Antibody mutations against L-rhamnose mutarotase

The target is L-rhamnose mutarotase from Alphaproteobacteria: MGDLGLHVSGFVLRVRPGKTEEYKRRHAEIWPEMLRALRASGVVSYDIFLNEPNRMVFGHLFRRHALDPNVPEDPVIIRWRGYMADVLEMAGDQPLREPLEHVFHMEFDTGVHPDAVRDA

The starting antibody Fv is: VH: QVQLQQPGAELVKPGASVKLSCKASGYTFTDYAMNWVKQRPGQGLEWIGNINALIRFTHYNEKFKNKATLTVDTSSSTAYMQLSSLTSDDSAVYYCANLYGSEVYWGQGTLVTVSA VL: DIVMTQAAPSVPVTPGESVSISCRSSKSILDPLGYYSLYWFLQRPGQSPQLLIYRASERASGVPDRFSGSGSGTAFTLRISRVEAEDVGVYYCLQDYESPYTFGAGTKLELK

Modelled complex:
């Protein structure tokens, strides 16, 4: 899957009871430095989907490269994690993260990003 | 050097609409929300709303939700605010601004005058 | 909506004196990381607002050290030591803790 230099990951996080509106608000007001940090880490695109009845959010992101475990995490990412700790269910000092198995990929030869046509 | 360029004045008739522009330069336009602020002559500042160019999300002060429409054109790094159904109460200076931590930049404002 | 109250509409001052300008929020504006989401702006006659203080106490670049901000809970203060003629204008506080962002009504600093 990484032959074109793109790496996909999927995961689930759980939002604390009563916190789904705050979760949405914080992403709508995402920090400029968080956008810069995501770009610098190689993120190409990132979608988050909410299943509100079960308080689940599904992350789907593409990166240009696999994360290097020898490169220190951006301090902005660490701050964002701390900022989000009161709205996400946690495992220690990190969000309780459930990785998803990638089971299907298809791409038409159009050059259109998967989410680029949501307003068309 | 960050600049937010706004036209100086707009003269419009009651009942019409006007579309105000704010052209940004000197920073990555898509990293920040653009805020719009109203100031009537001799009065204080009122936040109208903001729009984030990258995630295309808008927030409106409820007072202005049926008055103002915020849009962006990322290819020209320009934010727009359309004001509809103009009345004399809409006569004011309208600023665009980045308002985030130490990264605060104001346009020079556009004076909108609503006159028959 | 969070109401930002600046109780004094104007404050007369003699050059060289020190003054304080107050702003009060109707609820806490302390974010989860421990920063107050509070700005102070100066608007000089005929000009756009200028940032003085952010996060209640952090001085913006290029702002003289005679300007300082403080506060805790819901009460915030802008202090101007050794006021100069160029400090004349209207001072506004702003919260960006939650939408809608709200300004105080402003406090006009006037020379006696």
């Amino acid at each position: 899957m990484g032959d074109l230099g793109l790496h996909v990951s999927g995961f689930v996080l759980r939002v604390r009871p009563g916190k789904t509106e705050e979760y949405k608000r914080r992403h709508a007001e995402i920090w400029p430095e968080m956008l810069r940090a995501l770009r610098a880490s190689g993120v190409v695109s990132y979608d988050i989907f909410l299943n509100e009845p079960n308080r689940m959010v599904f992350g789907h992101l593409f990166r240009r490269h696999a994360l290097d475990p020898n490169v220190p995490e951006d301090p902005v990412i660490i701050r964002w994690r701390g900022y989000m700790a009161d709205v996400l269910e946690m495992a220690g000092d990190q969000p309780l993260r459930e990785p998803l198995e990638h089971v299907f990929h298809m791409e038409f030869d159009t050059g259109v990003h998967p989410d680029a046509v949501r307003d068309a | 050097q960050v600049q937010l360029q706004q036209p100086g004045a707009e003269l419009v008739k009651p009942g019409a609409s006007v579309k105000l522009s704010c052209k940004a330069s000197g920073y990555t336009f898509t990293d920040y929300a653009m805020n719009w602020v109203k100031q009537r002559p001799g009065q204080g500042l009122e936040w109208i709303g903001n729009i984030n160019a990258l995630i295309r999300f808008t927030h409106y002060n409820e007072k202005f939700k049926n008055k103002a429409t915020l849009t962006v054109d990322t290819s020209s790094s320009t934010a727009y605010m359309q004001l509809s159904s103009l009345t004399s109460d809409d006569s004011a200076v309208y600023y665009c601004a980045n308002l985030y931590g130490s990264e605060v930049y104001w346009g020079q404002g556009t004076l909108v005058t609503v006159s028959a | 909506d969070i109401v930002m109250t600046q109780a004094a509409p104007s404050v007369p001052v003699t050059p060289g004196e020190s003054v304080s300008i107050s702003c009060r929020s109707s609820k806490s504006i302390l974010d989860p990381l421990g920063y107050y989401s509070l700005y102070w702006f100066l608007q000089r006659p005929g000009q756009s607002p200028q940032l003085l203080i952010y996060r209640a106490s952090e001085r913006a670049s290029g702002v003289p050290d005679r300007f300082s901000g403080s506060g805790s809970g819901t009460a915030f203060t802008l202090r101007i030591s050794r006021v100069e003629a160029e400090d004349v204008g209207v001072y506004y506080c702003l919260q960006d803790y939650e939408s809608p962002y709200t300004f105080g009504a402003g406090t006009k600093l006037e020379l006696k």

All structures and outcomes here are computed predictions, not laboratory measurements. Antibody residues are numbered sequentially along each chain and marked H: (heavy) or L: (light); target residues have no prefix.

1. Q: Say we put H:Y100D, L:L33Y and L:Y101L into the starting design, our first parent. Gain, loss or no real change in predicted binding? A: A large loss, with no reliable placement on the target. In the parent, H:Y100 in CDR-H3 lies against W31, P32 and E33 and hydrogen-bonds to E33. L:L33 in CDR-L1 meets W31 and Y83, while L:Y101 only grazes E29. Aspartate gives up a ring and may repel E33, but the mutations cannot be judged separately.

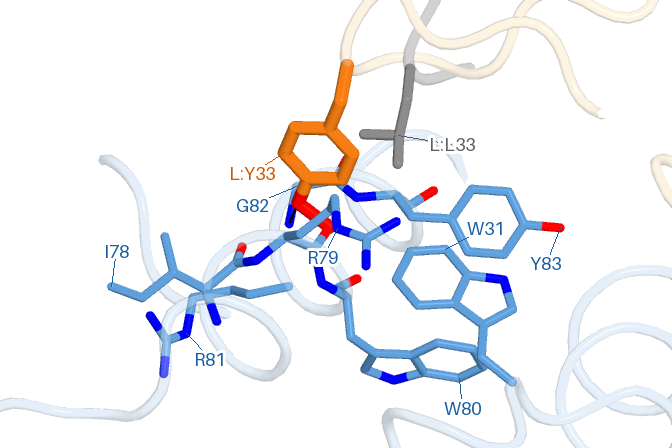
L:L33Y near W31, R79 and Y83, with the old side chain gray, the new one orange and target residues blue. Throughout, dashed lines are the polar contacts of just the one model drawn; some don't hold up in repeat predictions, and the text doesn't count them.

2. Q: Is the predicted effect of H:Y32E, H:L54E and L:L33E on affinity enhancing, neutral or detrimental? A: Strongly detrimental, leaving the pose uncertain. The parent's H:Y32 rests on P32 and hydrogen-bonds to R36, H:L54 in CDR-H2 touches L35, and L:L33 sits against aromatic rings. Charged glutamates probably suit these largely nonpolar contacts poorly.

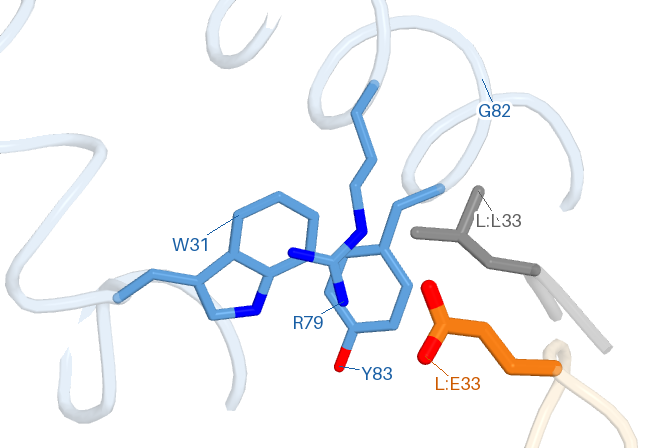
L:L33E with W31, R79, G82 and Y83.

3. Q: Could you tell me whether H:Y100F, H:S102P and L:L33D are likely to hurt the interaction? A: Yes, they are predicted to hurt it badly, and no dependable complex emerges. Phenylalanine lacks the hydroxyl available to E33, and aspartate brings charge to W31 and Y83. H:S102 has no lasting contact, but proline could distort CDR-H3. Any of these might be responsible.

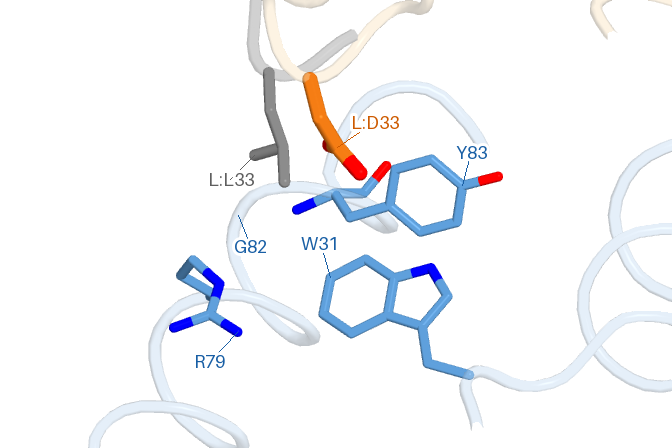
L:L33D laid onto the parent's pose, near W31 and Y83.

4. Q: If H:S102D were made, would predicted binding suffer? A: No, it would hold about steady. Neither serine nor aspartate keeps contact with the target here, which probably explains why the charge is tolerated. The parent stays.

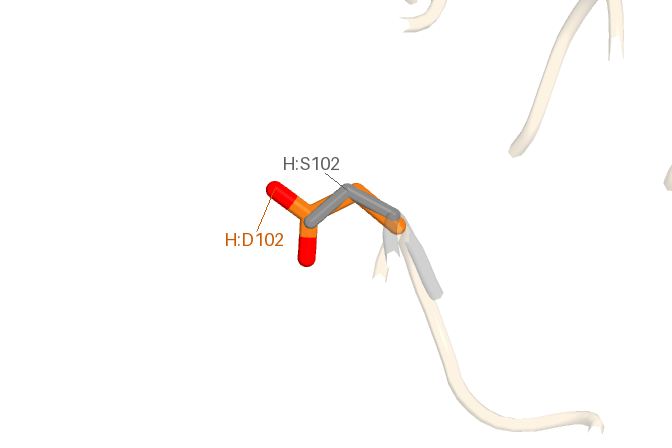
H:S102D, with no target residue close enough to draw.

5. Q: Do H:D31T, H:I55L and H:Y100I favour or disfavour predicted binding? A: They strongly disfavour it, and the antibody finds no convincing position. H:D31 in CDR-H1 forms salt bridges with R36 and R39, which neutral threonine cannot do. H:I55 touches A28, and leucine alters its branching. Isoleucine at H:100 offers neither a ring nor a hydrogen bond. The individual costs are unknown.

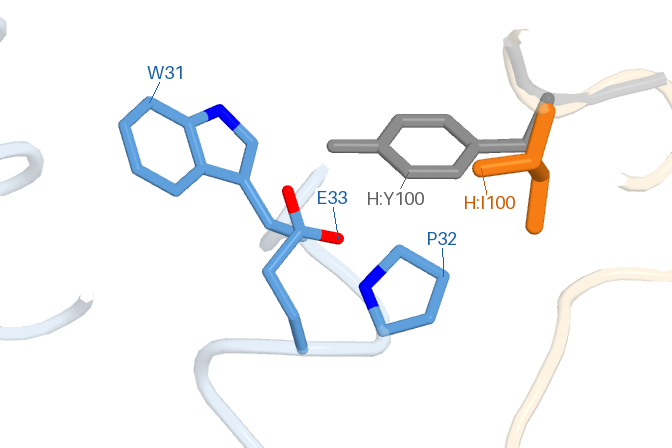
H:Y100I laid onto the parent's pose, beside W31, P32 and E33.

6. Q: Say we introduce L:A60Y. Gain, loss or no real change in predicted binding? A: No real change. This CDR-L2 position stays clear of the target with either side chain, so the ring apparently has nothing to grip. L:L33 picks up a contact with R79 without evident benefit, and the mutation is not kept.

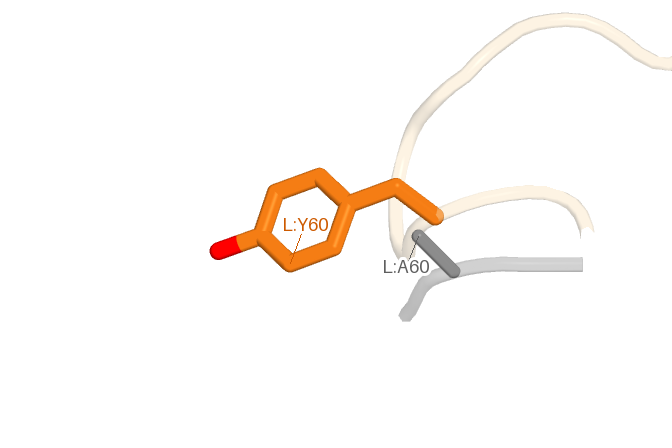
L:A60Y, with no target residue near enough to show.

7. Q: How would you classify H:Y100L for predicted affinity: enhancing, neutral or detrimental? A: Strongly detrimental. This mutation alone leaves the model unable to settle on a pose. Leucine is hydrophobic, but it probably cannot replace tyrosine's flat surface against W31 and P32, and it cannot hydrogen-bond to E33.

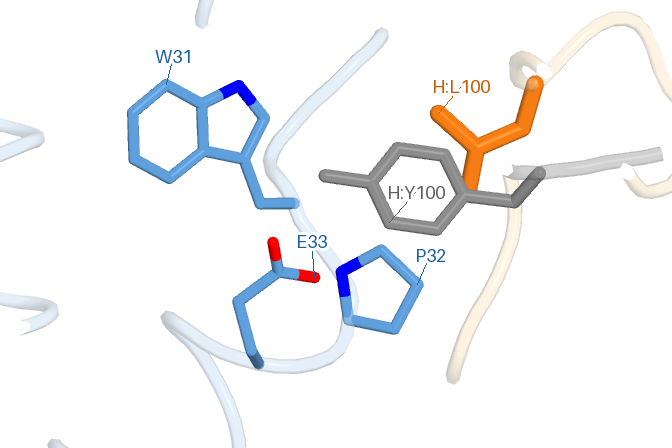
H:Y100L beside W31, P32 and E33.

8. Q: Could you say whether H:T30V, H:Y32W and H:Y100H are likely to hurt the interaction? A: Yes, they are predicted to hurt it. H:V30 skims L35 and R39 as threonine does. H:W32 keeps P32 but loses the hydrogen bond to R36, and neighbouring H:D31 loses its salt bridge to R36. H:H100 retains W31, P32 and the hydrogen bond to E33, though it packs less against E33. A new contact between L:Y101 and E29 apparently cannot make up for these losses.

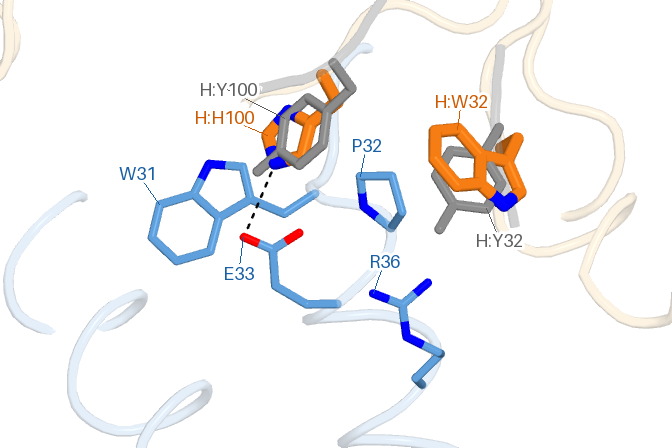
H:Y100H and H:Y32W with W31, P32, E33 and R36.

9. Q: Would predicted binding suffer with L:P32V? A: Yes, it would, and the pose becomes doubtful. The parent's proline in CDR-L1 nestles against Y83 and D86. Valine is similar in size, so the loss may reflect proline's ring shape or its restraint of the loop that also carries L:L33.

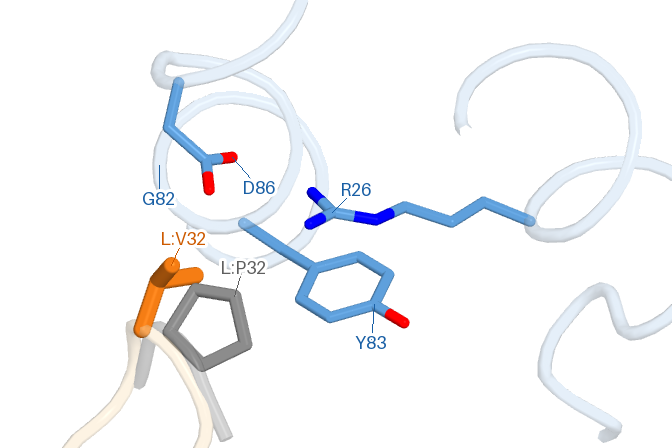
L:P32V near G82, Y83 and D86.

10. Q: Do H:T30L, H:L54P and H:Y100E favour or disfavour binding in the prediction? A: They disfavour it heavily, yielding no trustworthy arrangement. H:T30 is only marginally in contact, but proline at H:54 may bend the loop away from L35. Glutamate at H:100 removes the ring and would put like charge beside E33. No single cause is isolated.

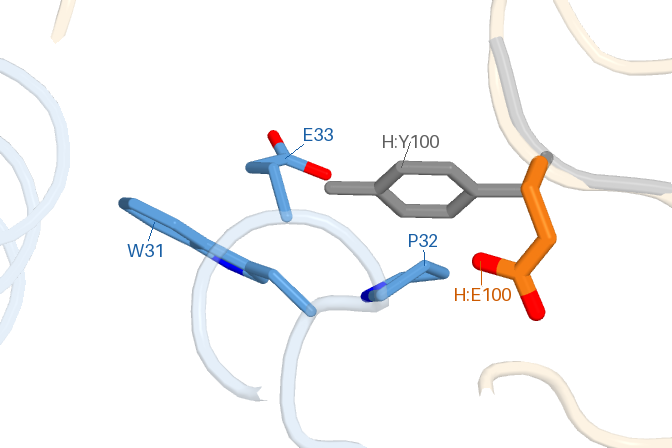
H:Y100E laid onto the parent's pose, near W31, P32 and E33.

11. Q: Say we make H:Y32H, L:Y36N and L:Y97L. Gain, loss or no real change in predicted binding? A: A gain, and this variant becomes the parent. H:H32 keeps P32 without the hydrogen bond to R36. L:L97 in CDR-L3 merely brushes R25, losing a backbone hydrogen bond, and L:36 has no stable contact before or after. Elsewhere, L:L33 extends its packing to R79 and G82, while H:E103 approaches the like-charged E33. Closer light-chain packing may help, but the contacts do not fully explain the gain.

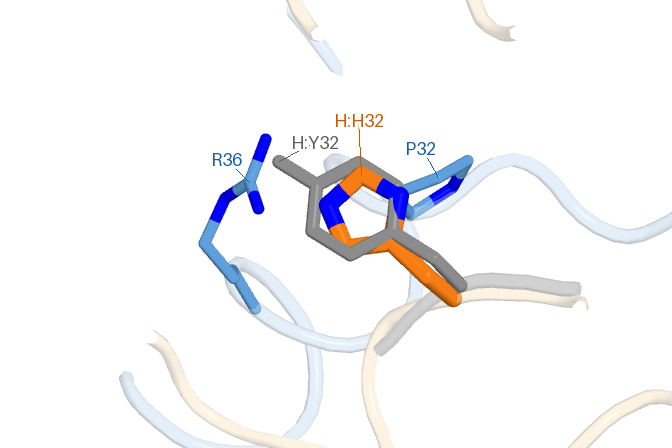
H:Y32H with P32 and R36.

12. Q: Are H:N52Q, H:Y100W and L:S99A predicted to be enhancing, neutral or detrimental for affinity? A: Enhancing, and all are carried forward. H:W100 lies against W31 and P32, though in this model it lacks tyrosine's contacts with E33. H:52 trades a faint touch on I30 for one on L35, and L:A99 just reaches E29. The broader indole ring plausibly covers the nonpolar patch better, but the credit belongs to the set.

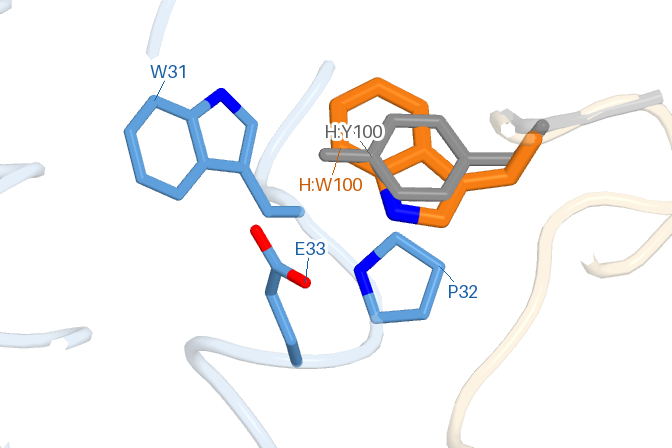
H:Y100W with W31, P32 and E33.

13. Q: Could you tell me whether H:D31Q, H:L54M and H:W100F are likely to hurt the interaction? A: Yes, severe harm is predicted, with no secure docking. Glutamine removes the charge paired with R36 and R39, methionine puts a more flexible chain by L35, and phenylalanine shrinks the ring on W31 and P32. Their shares of the loss cannot be separated.

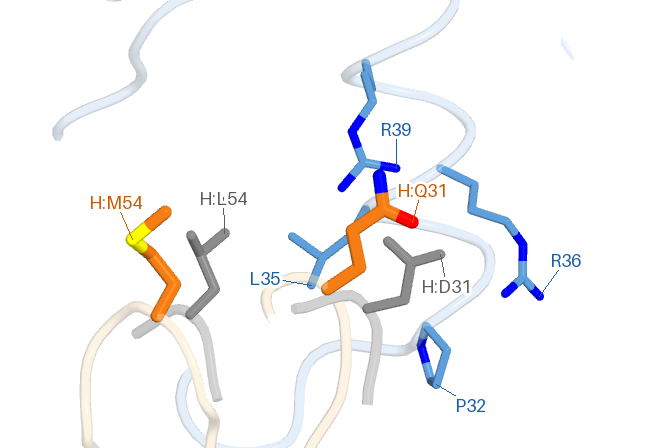
H:D31Q and H:L54M laid onto the parent's pose, near L35, R36 and R39.

14. Q: If H:G101L were made, would predicted binding suffer? A: Yes, greatly, and the model no longer places the antibody reliably. Contacts do not explain this, since the glycine makes no persistent ones. Its small size or backbone freedom may let CDR-H3 present the adjacent H:W100.

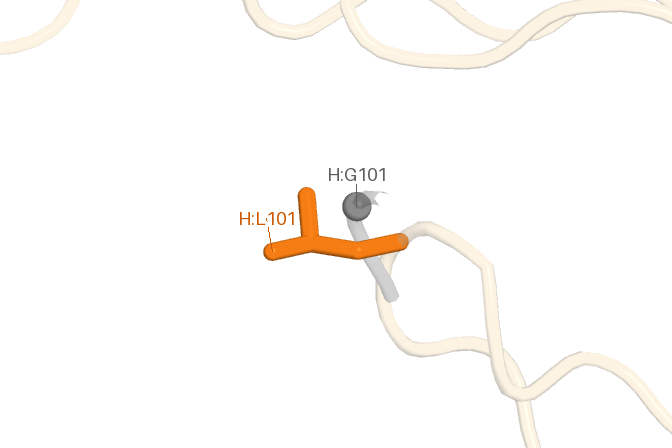
H:G101L, with no target residue within drawing range.

15. Q: Does L:A99G favour or disfavour predicted binding? A: It does neither. Removing the methyl group ends a glancing contact with E29, which seems to contribute little. The parent keeps its alanine.

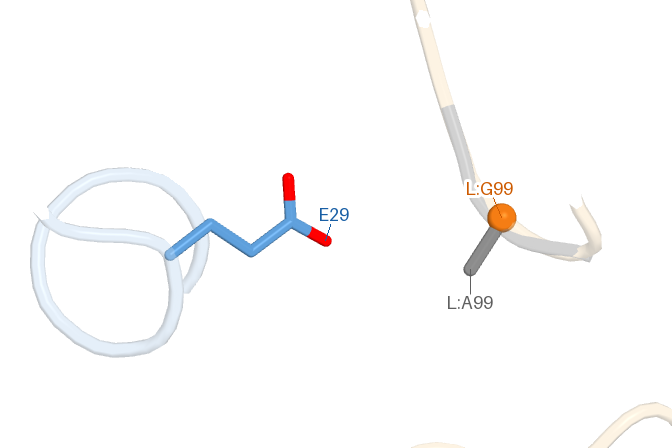
L:A99G beside E29.

16. Q: Say we introduce H:I55L alone. Gain, loss or no real change in predicted binding? A: A gain, and it is kept. Leucine leaves A28 and lightly touches H27, I30 and R118, while H:L54 stops packing against L35. These contacts do not account for the improvement, though CDR-H2 may sit more comfortably. The result suggests that the loss in trial 5 came from the accompanying mutations, although the parent differed.

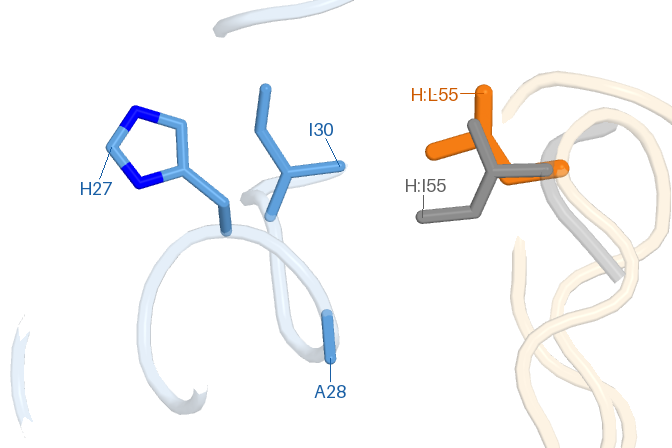
H:I55L with H27, A28 and I30.

The best design carries H:Y32H, H:N52Q, H:I55L, H:Y100W, L:Y36N, L:Y97L and L:S99A. It has a confidently modelled interface and is predicted to bind far better than the start.

Its sequence is: VH: QVQLQQPGAELVKPGASVKLSCKASGYTFTDHAMNWVKQRPGQGLEWIGNIQALLRFTHYNEKFKNKATLTVDTSSSTAYMQLSSLTSDDSAVYYCANLWGSEVYWGQGTLVTVSA VL: DIVMTQAAPSVPVTPGESVSISCRSSKSILDPLGYNSLYWFLQRPGQSPQLLIYRASERASGVPDRFSGSGSGTAFTLRISRVEAEDVGVYYCLQDLEAPYTFGAGTKLELK

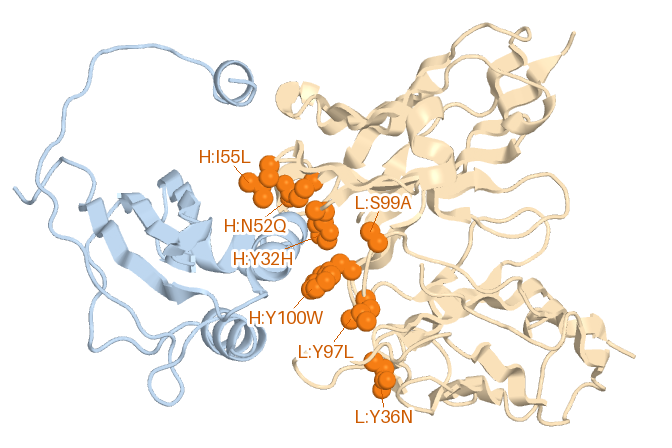
The final complex, with the target pale blue, the antibody pale orange and side chains that differ from the start as orange spheres.

For this target, the predictions favour a large aromatic side chain with a hydrogen-bond donor at H:100, covering loop residue W31 and the helical P32 and E33. In the final model, H:W100 packs against these residues and does hydrogen-bond to E33. Next to it, they favour glycine at H:101. On the light chain, they favour proline at L:32 against Y83 and a nonpolar leucine at L:33 against W31, R79, G82 and Y83.

Around this core, the final model pairs acidic H:D31 with R36 and R39, H:E103 with R36, and basic H:R56 with D115. The ring of H:H32 rests on P32, while H:F57 and H:H59 cover A28, and leucine is preferred to isoleucine at H:55. Like charges remain close together at H:E103 and E33, H:R56 and R118, and L:R55 and R79; relieving them is untested.

The predictions argue against leucine at H:100 or H:101 and valine at L:32. With less certainty, since these changes come only in combinations, they also discourage other aliphatic, acidic or phenylalanine replacements at H:100, acids at L:33 and removing the charge at H:31.